# Nanobody changes at the surface of an excisionase-family protein

The target is a DNA binding domain-containing protein of the excisionase family, from Eubacteriales.

Target sequence, possibly a single domain: MEAMAMKAPEGVFRDYPDVVSVDELCRMLNISTATAYRLLKEQKIDSLRIGHVYKIPKLYVMKYLHLVS

Starting nanobody, numbered sequentially along the chain: EVQLVESGGGLVQPGGSLTLSCAASGFIRGIPIEAWYRQAPGKKRELVAGILSNGQKFYMDSVKGRFTISRDNAKNSVYLQMNSLRAEDTAVYYCATGSILGLEFVIVWGQGTLVTVSS

A model of the two together, with the target as the first chain:
């Protein structure tokens, strides 16, 4: 069974992996580390937290930017 | 504060071309995305094309190969060149810029410009 996926433009943030780190998120959004952690802690961008490390699916970053439907 | 004004909409025959312009006043450097959206009657507003802060351009599949987005930094303007227009491209076209304010992604919308593709 094929999972339903959110629709996004092809090739957006093509230099970044499908799951990004906080440092990559900072570069993608041109924001400080402090702002990035606040976005994640306040769940403005959905993520997975494994221990003390955030894993942020690129699609959720694009959802925050209103690039997916 | 940023204000956006679209222009260039109009009536065009199928197969024709049209260039939309979006002039920004008060444009702020570092905006993560500038984009064009469109809304046909009775449909949701949908993304068409955009430019990321690093200059990367992107297009939805429905317009790829027919539409070209570009930016003129000297004029604080973004353009959408629309070629090979079809009836289904009929919509009000909006330019948009997004920026992060606090923790919110805030989108500034233009008022829209109507594109009608009709014989």
């Amino acid at each position: 069974m094929e999972a339903m996926a959110m629709k996004a433009p092809e090739g957006v943030f093509r230099d970044y992996p499908d799951v990004v780190s906080v440092d990559e998120l900072c570069r993608m959004l041109n924001i400080s580390t402090a702002t990035a952690y606040r976005l994640l802690k306040e769940q403005k961008i959905d993520s997975l937290r494994i221990g003390h490390v955030y894993k942020i699916p690129k699609l959720y970053v694009m959802k925050y930017l209103h690039l997916v439907s | 504060e940023v204000q956006l004004v679209e222009s260039g909409g109009g009536l065009v025959q199928p197969g024709g071309s049209l260039t939309l312009s979006c002039a920004a006043s008060g444009f702020i450097r570092g905006i993560p995305i500038e984009a064009w959206y469109r809304q046909a009657p009775g449909k949701k507003r949908e993304l068409v094309a955009g430019i990321l802060s690093n200059g990367q351009k992107f297009y939805m599949d429905s317009v790829k190969g027919r539409f070209t987005i570009s930016r003129d930094n000297a004029k604080n303007s973004v353009y959408l060149q629309m070629n090979s227009l079809r009836a289904e491209d009929t919509a009000v076209y909006y330019c948009a810029t997004g920026s992060i304010l606090g923790l919110e992604f805030v989108i500034v919308w233009g008022q829209g410009t109507l594109v009608t593709v009709s014989s």

All structures and effects on binding are computed rather than measured.

1. Could L103Q and F105D give the nanobody a tighter hold than the starting design, our first reference? No, the predicted hold is far looser. In the reference's CDR3 loop, L103 lies against target R38, L39, E42 and K44, and F105 against target Y64 and L65. The mutant cannot be placed reliably, so its contacts are unknown, but polar side chains probably make poor substitutes for this hydrophobic pair.

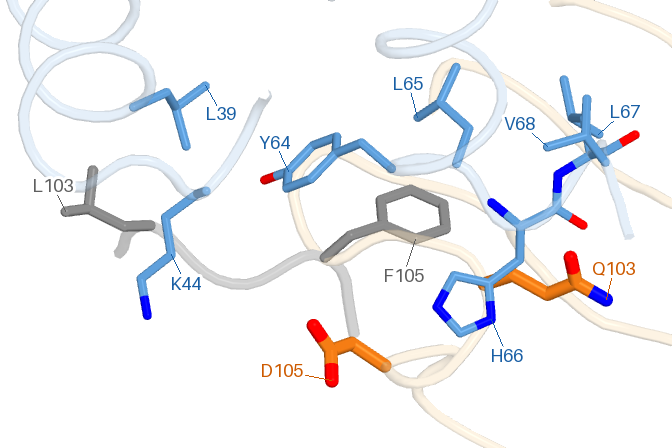
L103Q and F105D laid onto the earlier pose near target L39, K44, Y64 and L65, with old side chains gray, new ones orange and target residues blue. Here and below, any dashes link polar atoms that lie close in one sampled model; a bond that most other predictions lack is treated as absent in the text.

2. Do L52Y, F58M and E104V make a stronger binder, a weaker one, or neither? A much weaker one is predicted. In CDR2 of the reference, L52 meets target V12 and F13, and F58 meets target P9, V12 and L67. In CDR3, E104 forms a salt bridge with target K44, which valine cannot do. No dependable pose emerges, and any of the three changes could be responsible.

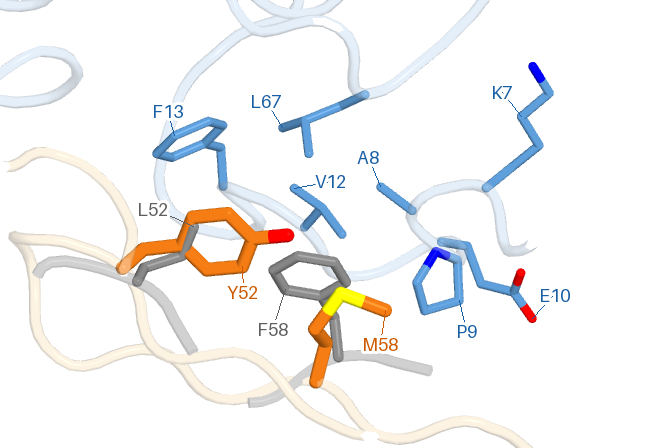
L52Y and F58M with target P9, V12, F13 and L67.

3. Does binding get worse or better with G30N and I107Y? Better, according to the prediction. In CDR1, G30 only grazes target N30, whereas asparagine hydrogen-bonds to it. In CDR3, tyrosine keeps the contact of I107 with target H66 and adds a hydrogen bond to the backbone of target L65. Either new bond may help, although binder I100 loses touch with target L29. Both changes enter the reference.

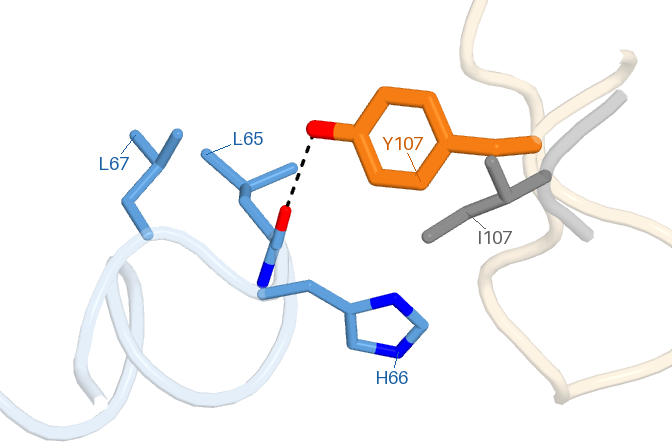
I107Y with target L65, H66 and L67.

4. How does the mutant with L103Y and F105V compare with the reference in affinity? It is predicted to fall far short. Y103 keeps most of leucine's partners but loses target E42. V105 still meets target Y64 and L65, but the backbone hydrogen bond to target H66 disappears. Tyrosine may be too bulky or valine too small; this mutant cannot separate the two.

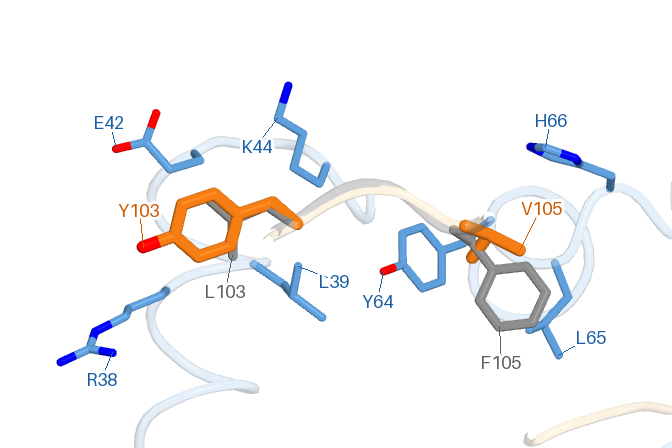
L103Y and F105V with target R38, L39, E42, K44, Y64 and L65.

5. Are L52H and Y107R predicted to strengthen or weaken binding? To weaken it greatly. In the reference, L52 rests on target F13, while Y107 touches target H66 and bonds to the backbone of target L65. The mutant's placement is uncertain. Histidine may be too polar for the first site, and flexible, charged arginine may be a poor stand-in for a ring at the second.

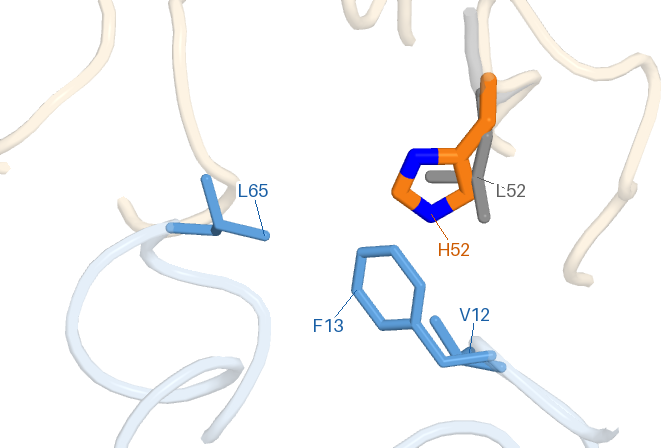
L52H laid onto the earlier pose, with target V12, F13 and L65.

6. Could L103K and Y107T tighten the hold? No, the modelled hold is much looser. With no trustworthy pose, only the old contacts offer clues. Lysine would bring positive charge to leucine's place beside target R38 and K44, and threonine is probably too short to reproduce tyrosine's bond to the backbone of target L65.

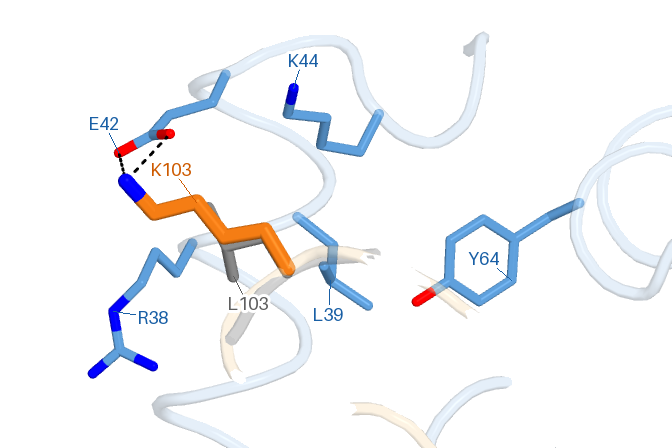
L103K with target R38, L39, E42, K44 and Y64.

7. Where does I100V belong: stronger binder, weaker binder, or no change? Stronger binder, as computed. Isoleucine at this CDR3 position touches target Y64, while the shorter valine settles against target L29 and I31. The backbone hydrogen bond of binder F105 also moves from target H66 back to Y64, where it began, suggesting that the smaller side chain lets the loop sit more comfortably. The reference now carries V100.

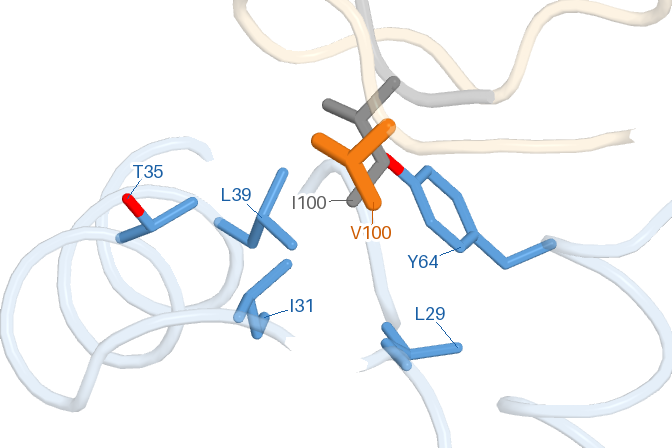
I100V with target L29, I31 and Y64.

8. Is binding worse or better with E104D, F105H and Y107I? Far worse, the prediction says. The reference pairs E104 with target K44, F105 with target Y64 and L65, and Y107 with target L65 and H66; the mutant has no reliable arrangement to compare. Aspartate shortens the acid's reach, histidine adds polarity and isoleucine lacks tyrosine's hydroxyl, so each might contribute.

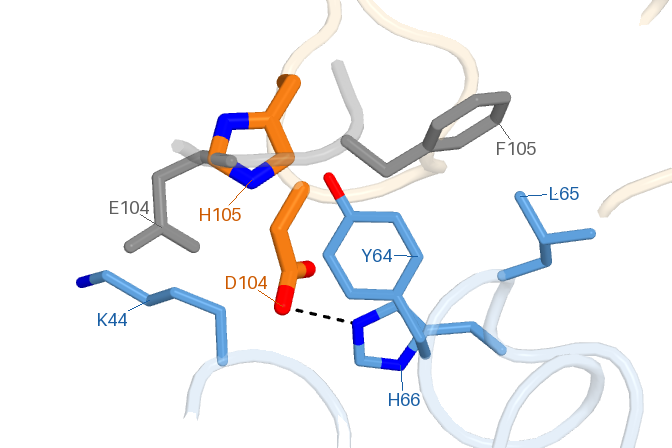
F105H and E104D with target K44, Y64, L65 and H66.

9. How does affinity with V100I and L103G compare with that of the reference? It is expected to be far lower. I100 returns to target Y64, undoing a favorable change. G103 keeps the backbone hydrogen bond to target Y64 but gives up all of leucine's packing against target R38, L39, E42 and K44. That loss probably adds to the cost of the reversal.

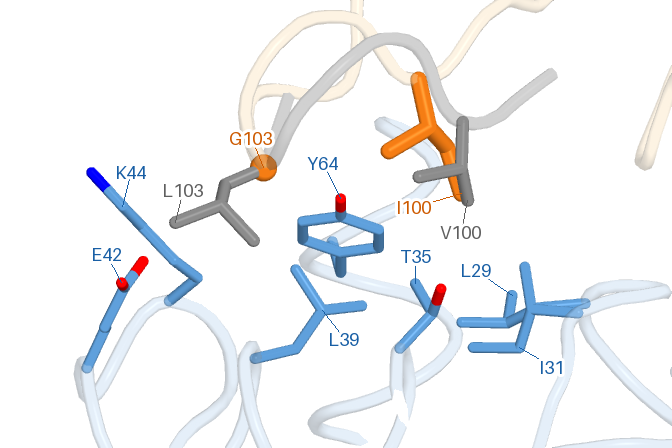
L103G and V100I with target L29, I31, L39, E42, K44 and Y64.

10. Do L52I, L103D and Y107K strengthen or weaken binding? They are predicted to weaken it sharply. I52 still touches target F13. D103 gains a salt bridge with target R38, but loses target L39 and sits near the like charge of target E42. K107 keeps target H66 while losing both the bond and the packing with target L65. A new salt bridge apparently cannot offset these combined costs.

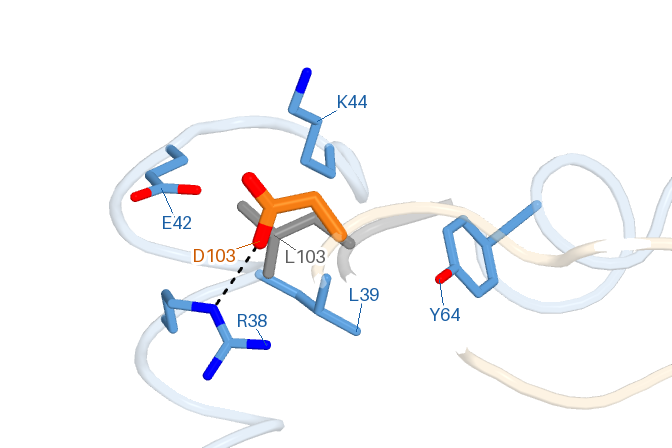
L103D with target R38, L39, E42, K44 and Y64.

11. Could Y107G give the binder a tighter hold? No, the computed hold is far looser. Tyrosine lies against target L65 and H66 and bonds to the L65 backbone, whereas glycine makes no lasting contact. Binder M60 and V100 also lose target P9 and L29, respectively. This single change points to tyrosine as important, though glycine's flexibility may add to the damage.

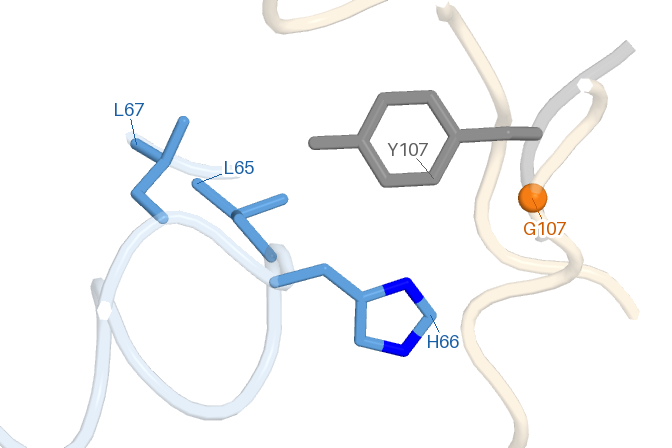
Y107G with target L65, H66 and L67.

12. Do P32A, Q56N and S99A yield a stronger binder, a weaker one, or no change? A stronger one is predicted. In CDR2, Q56 bonds to the backbone of target G11 and F13; the shorter N56 bonds to target D15 instead and stays against target R14. A32 in CDR1 touches target L29 as proline does, and CDR3 position 99 has no persistent contact either way. Binder I31 and S53 gain hydrogen bonds to target N30 and R27, respectively, hinting at a wider adjustment. No change can be credited alone, and all three join the reference.

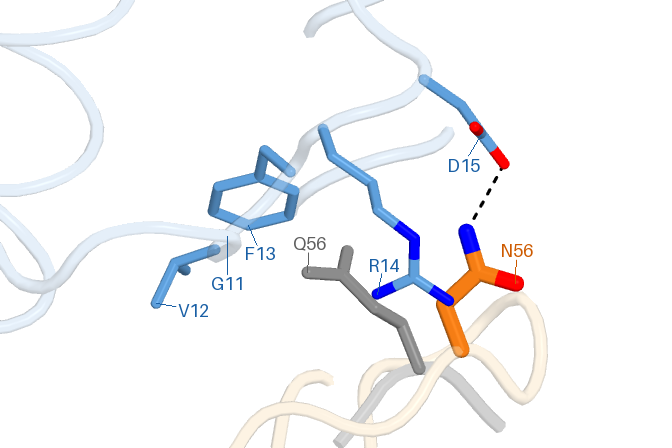
Q56N with target G11, F13, R14 and D15.

13. Does F105I make binding worse or better? Worse, by prediction. Isoleucine keeps the backbone bond to target Y64 and the packing against target Y64 and L65, and even adds target H66, so its own contacts do not explain the drop. Binder N30, N56 and V100 lose contacts elsewhere, suggesting that the aromatic ring helps seat the whole nanobody.

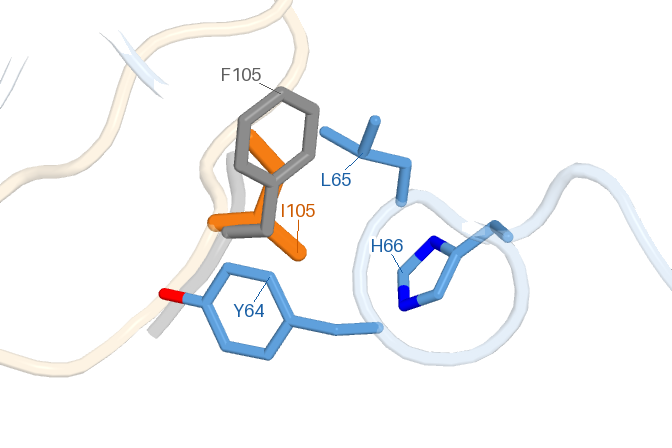
F105I with target Y64, L65 and H66.

14. How does F58D measure up to the reference? Its predicted affinity falls far short. Phenylalanine rests on target V12, and aspartate touches both G11 and V12, but binder N56 and M60 lose their packing with target R14 and P9, respectively. Placing a charge against nonpolar valine is probably costly, even though contact persists.

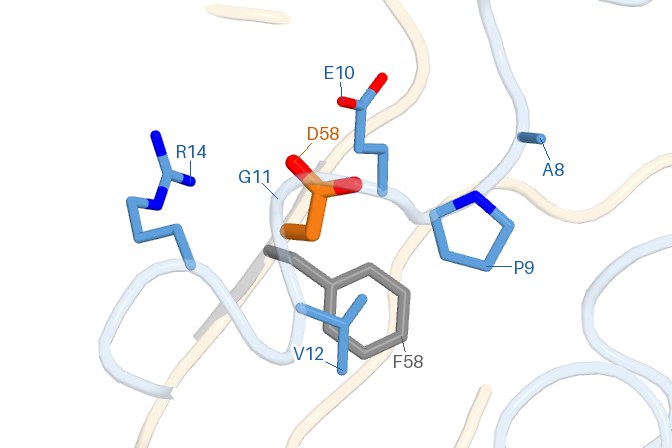
F58D with target P9, E10, G11, V12 and R14.

15. Are N30H and F105T predicted to strengthen or weaken binding? To weaken it a great deal. Binder N30 sits against target N30, whereas histidine only brushes target L29 and N30. T105 keeps phenylalanine's partners, adding contact with target H66 and a hydrogen bond to the backbone of target Y64. These gains may not replace the ring's broad surface, though histidine could share the blame.

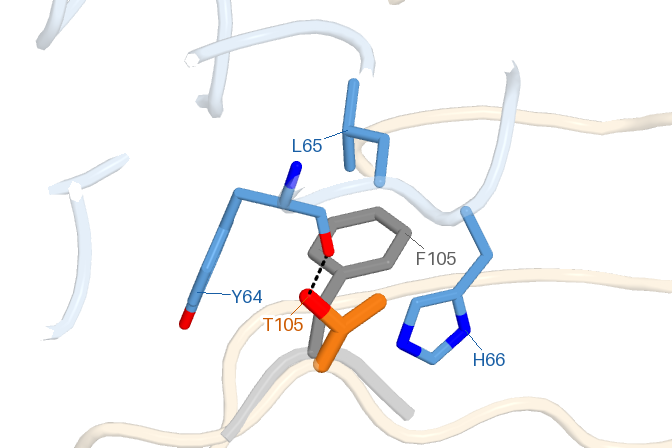
F105T with target Y64, L65 and H66.

16. Could N30D tighten the binder's hold? No, the predicted hold stays similar. Aspartate lies against target N30 just as asparagine does. The two have nearly the same shape, and the added charge seems to matter little here. The reference keeps asparagine.

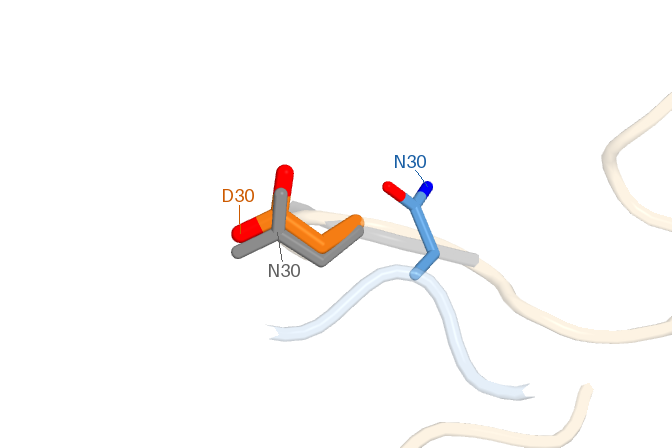
The binder's N30D change beside target N30.

17. Would F58P, V100E and Y107A count as strengthening, weakening or neutral? Strongly weakening, as modelled. The mutant finds no convincing pose. Proline removes the ring resting on target V12, glutamate brings charge to valine's place by target L29 and I31, and alanine removes the ring beside target L65 and H66. All are plausible liabilities.

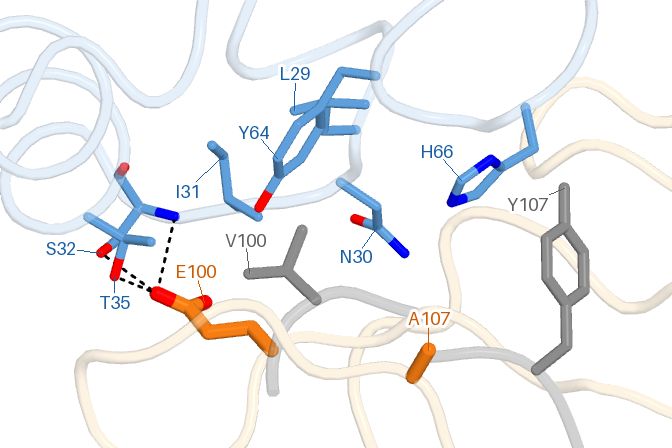
V100E and Y107A with target L29, I31, Y64 and H66.

18. Does binding get worse or better with F58L and V100W? Much worse is the prediction. In the reference, F58 meets target V12 and V100 meets target L29 and I31; the mutant's contacts cannot be assigned. Since valine outperforms even isoleucine at position 100, tryptophan may crowd the site, but losing the ring at 58 could also matter.

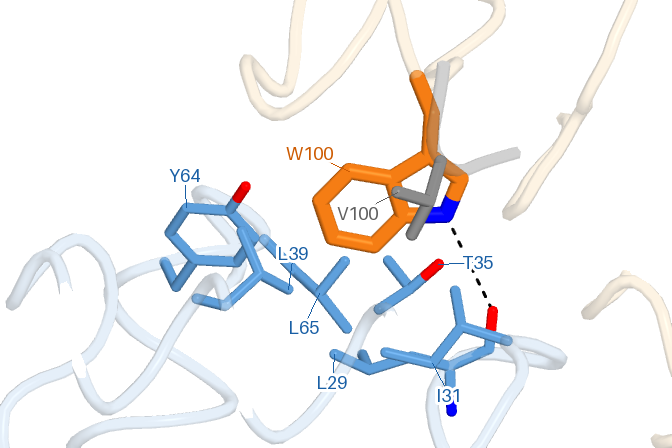
V100W with target L29, I31, T35, L39 and Y64.

The best design overall is mutant 12, which carries G30N, P32A, Q56N, S99A, I100V and I107Y. It is predicted to bind far better than the starting nanobody, and its interface is modelled with confidence.

Final sequence: EVQLVESGGGLVQPGGSLTLSCAASGFIRNIAIEAWYRQAPGKKRELVAGILSNGNKFYMDSVKGRFTISRDNAKNSVYLQMNSLRAEDTAVYYCATGAVLGLEFVYVWGQGTLVTVSS

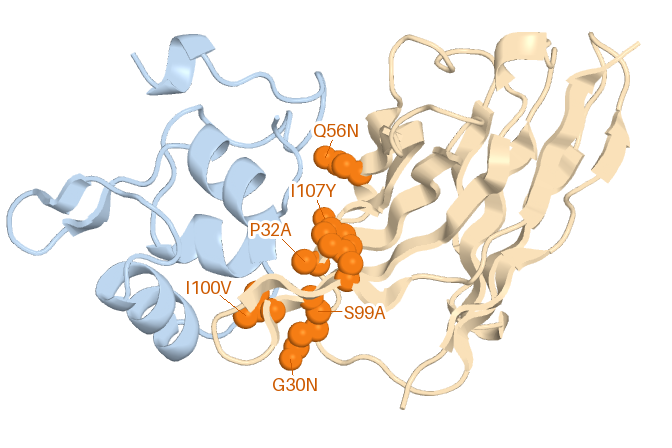
The final complex, with the target pale blue, the binder pale orange and side chains that differ from the start as orange spheres.

For this target, the predictions favor a largely hydrophobic CDR3. A small valine at 100 suits target L29 and I31, phenylalanine at 105 suits target Y64 and L65, and tyrosine at 107 supplies both packing and a hydrogen bond at target L65. In CDR2, they favor keeping F58 against target V12. Single changes support each of these choices.

With less certainty, because they change only alongside other positions, the predictions also favor L103 by target L39, acidic E104 opposite target K44, L52 on target V12 and F13, and polar N56 by target D15. Binder position 30 accepts asparagine or aspartate. The predictions argue against a negative charge at 58, extra bulk at 100, replacing leucine at 103, and removing the rings at 105 or 107, even when the substitute offers a new hydrogen bond or salt bridge.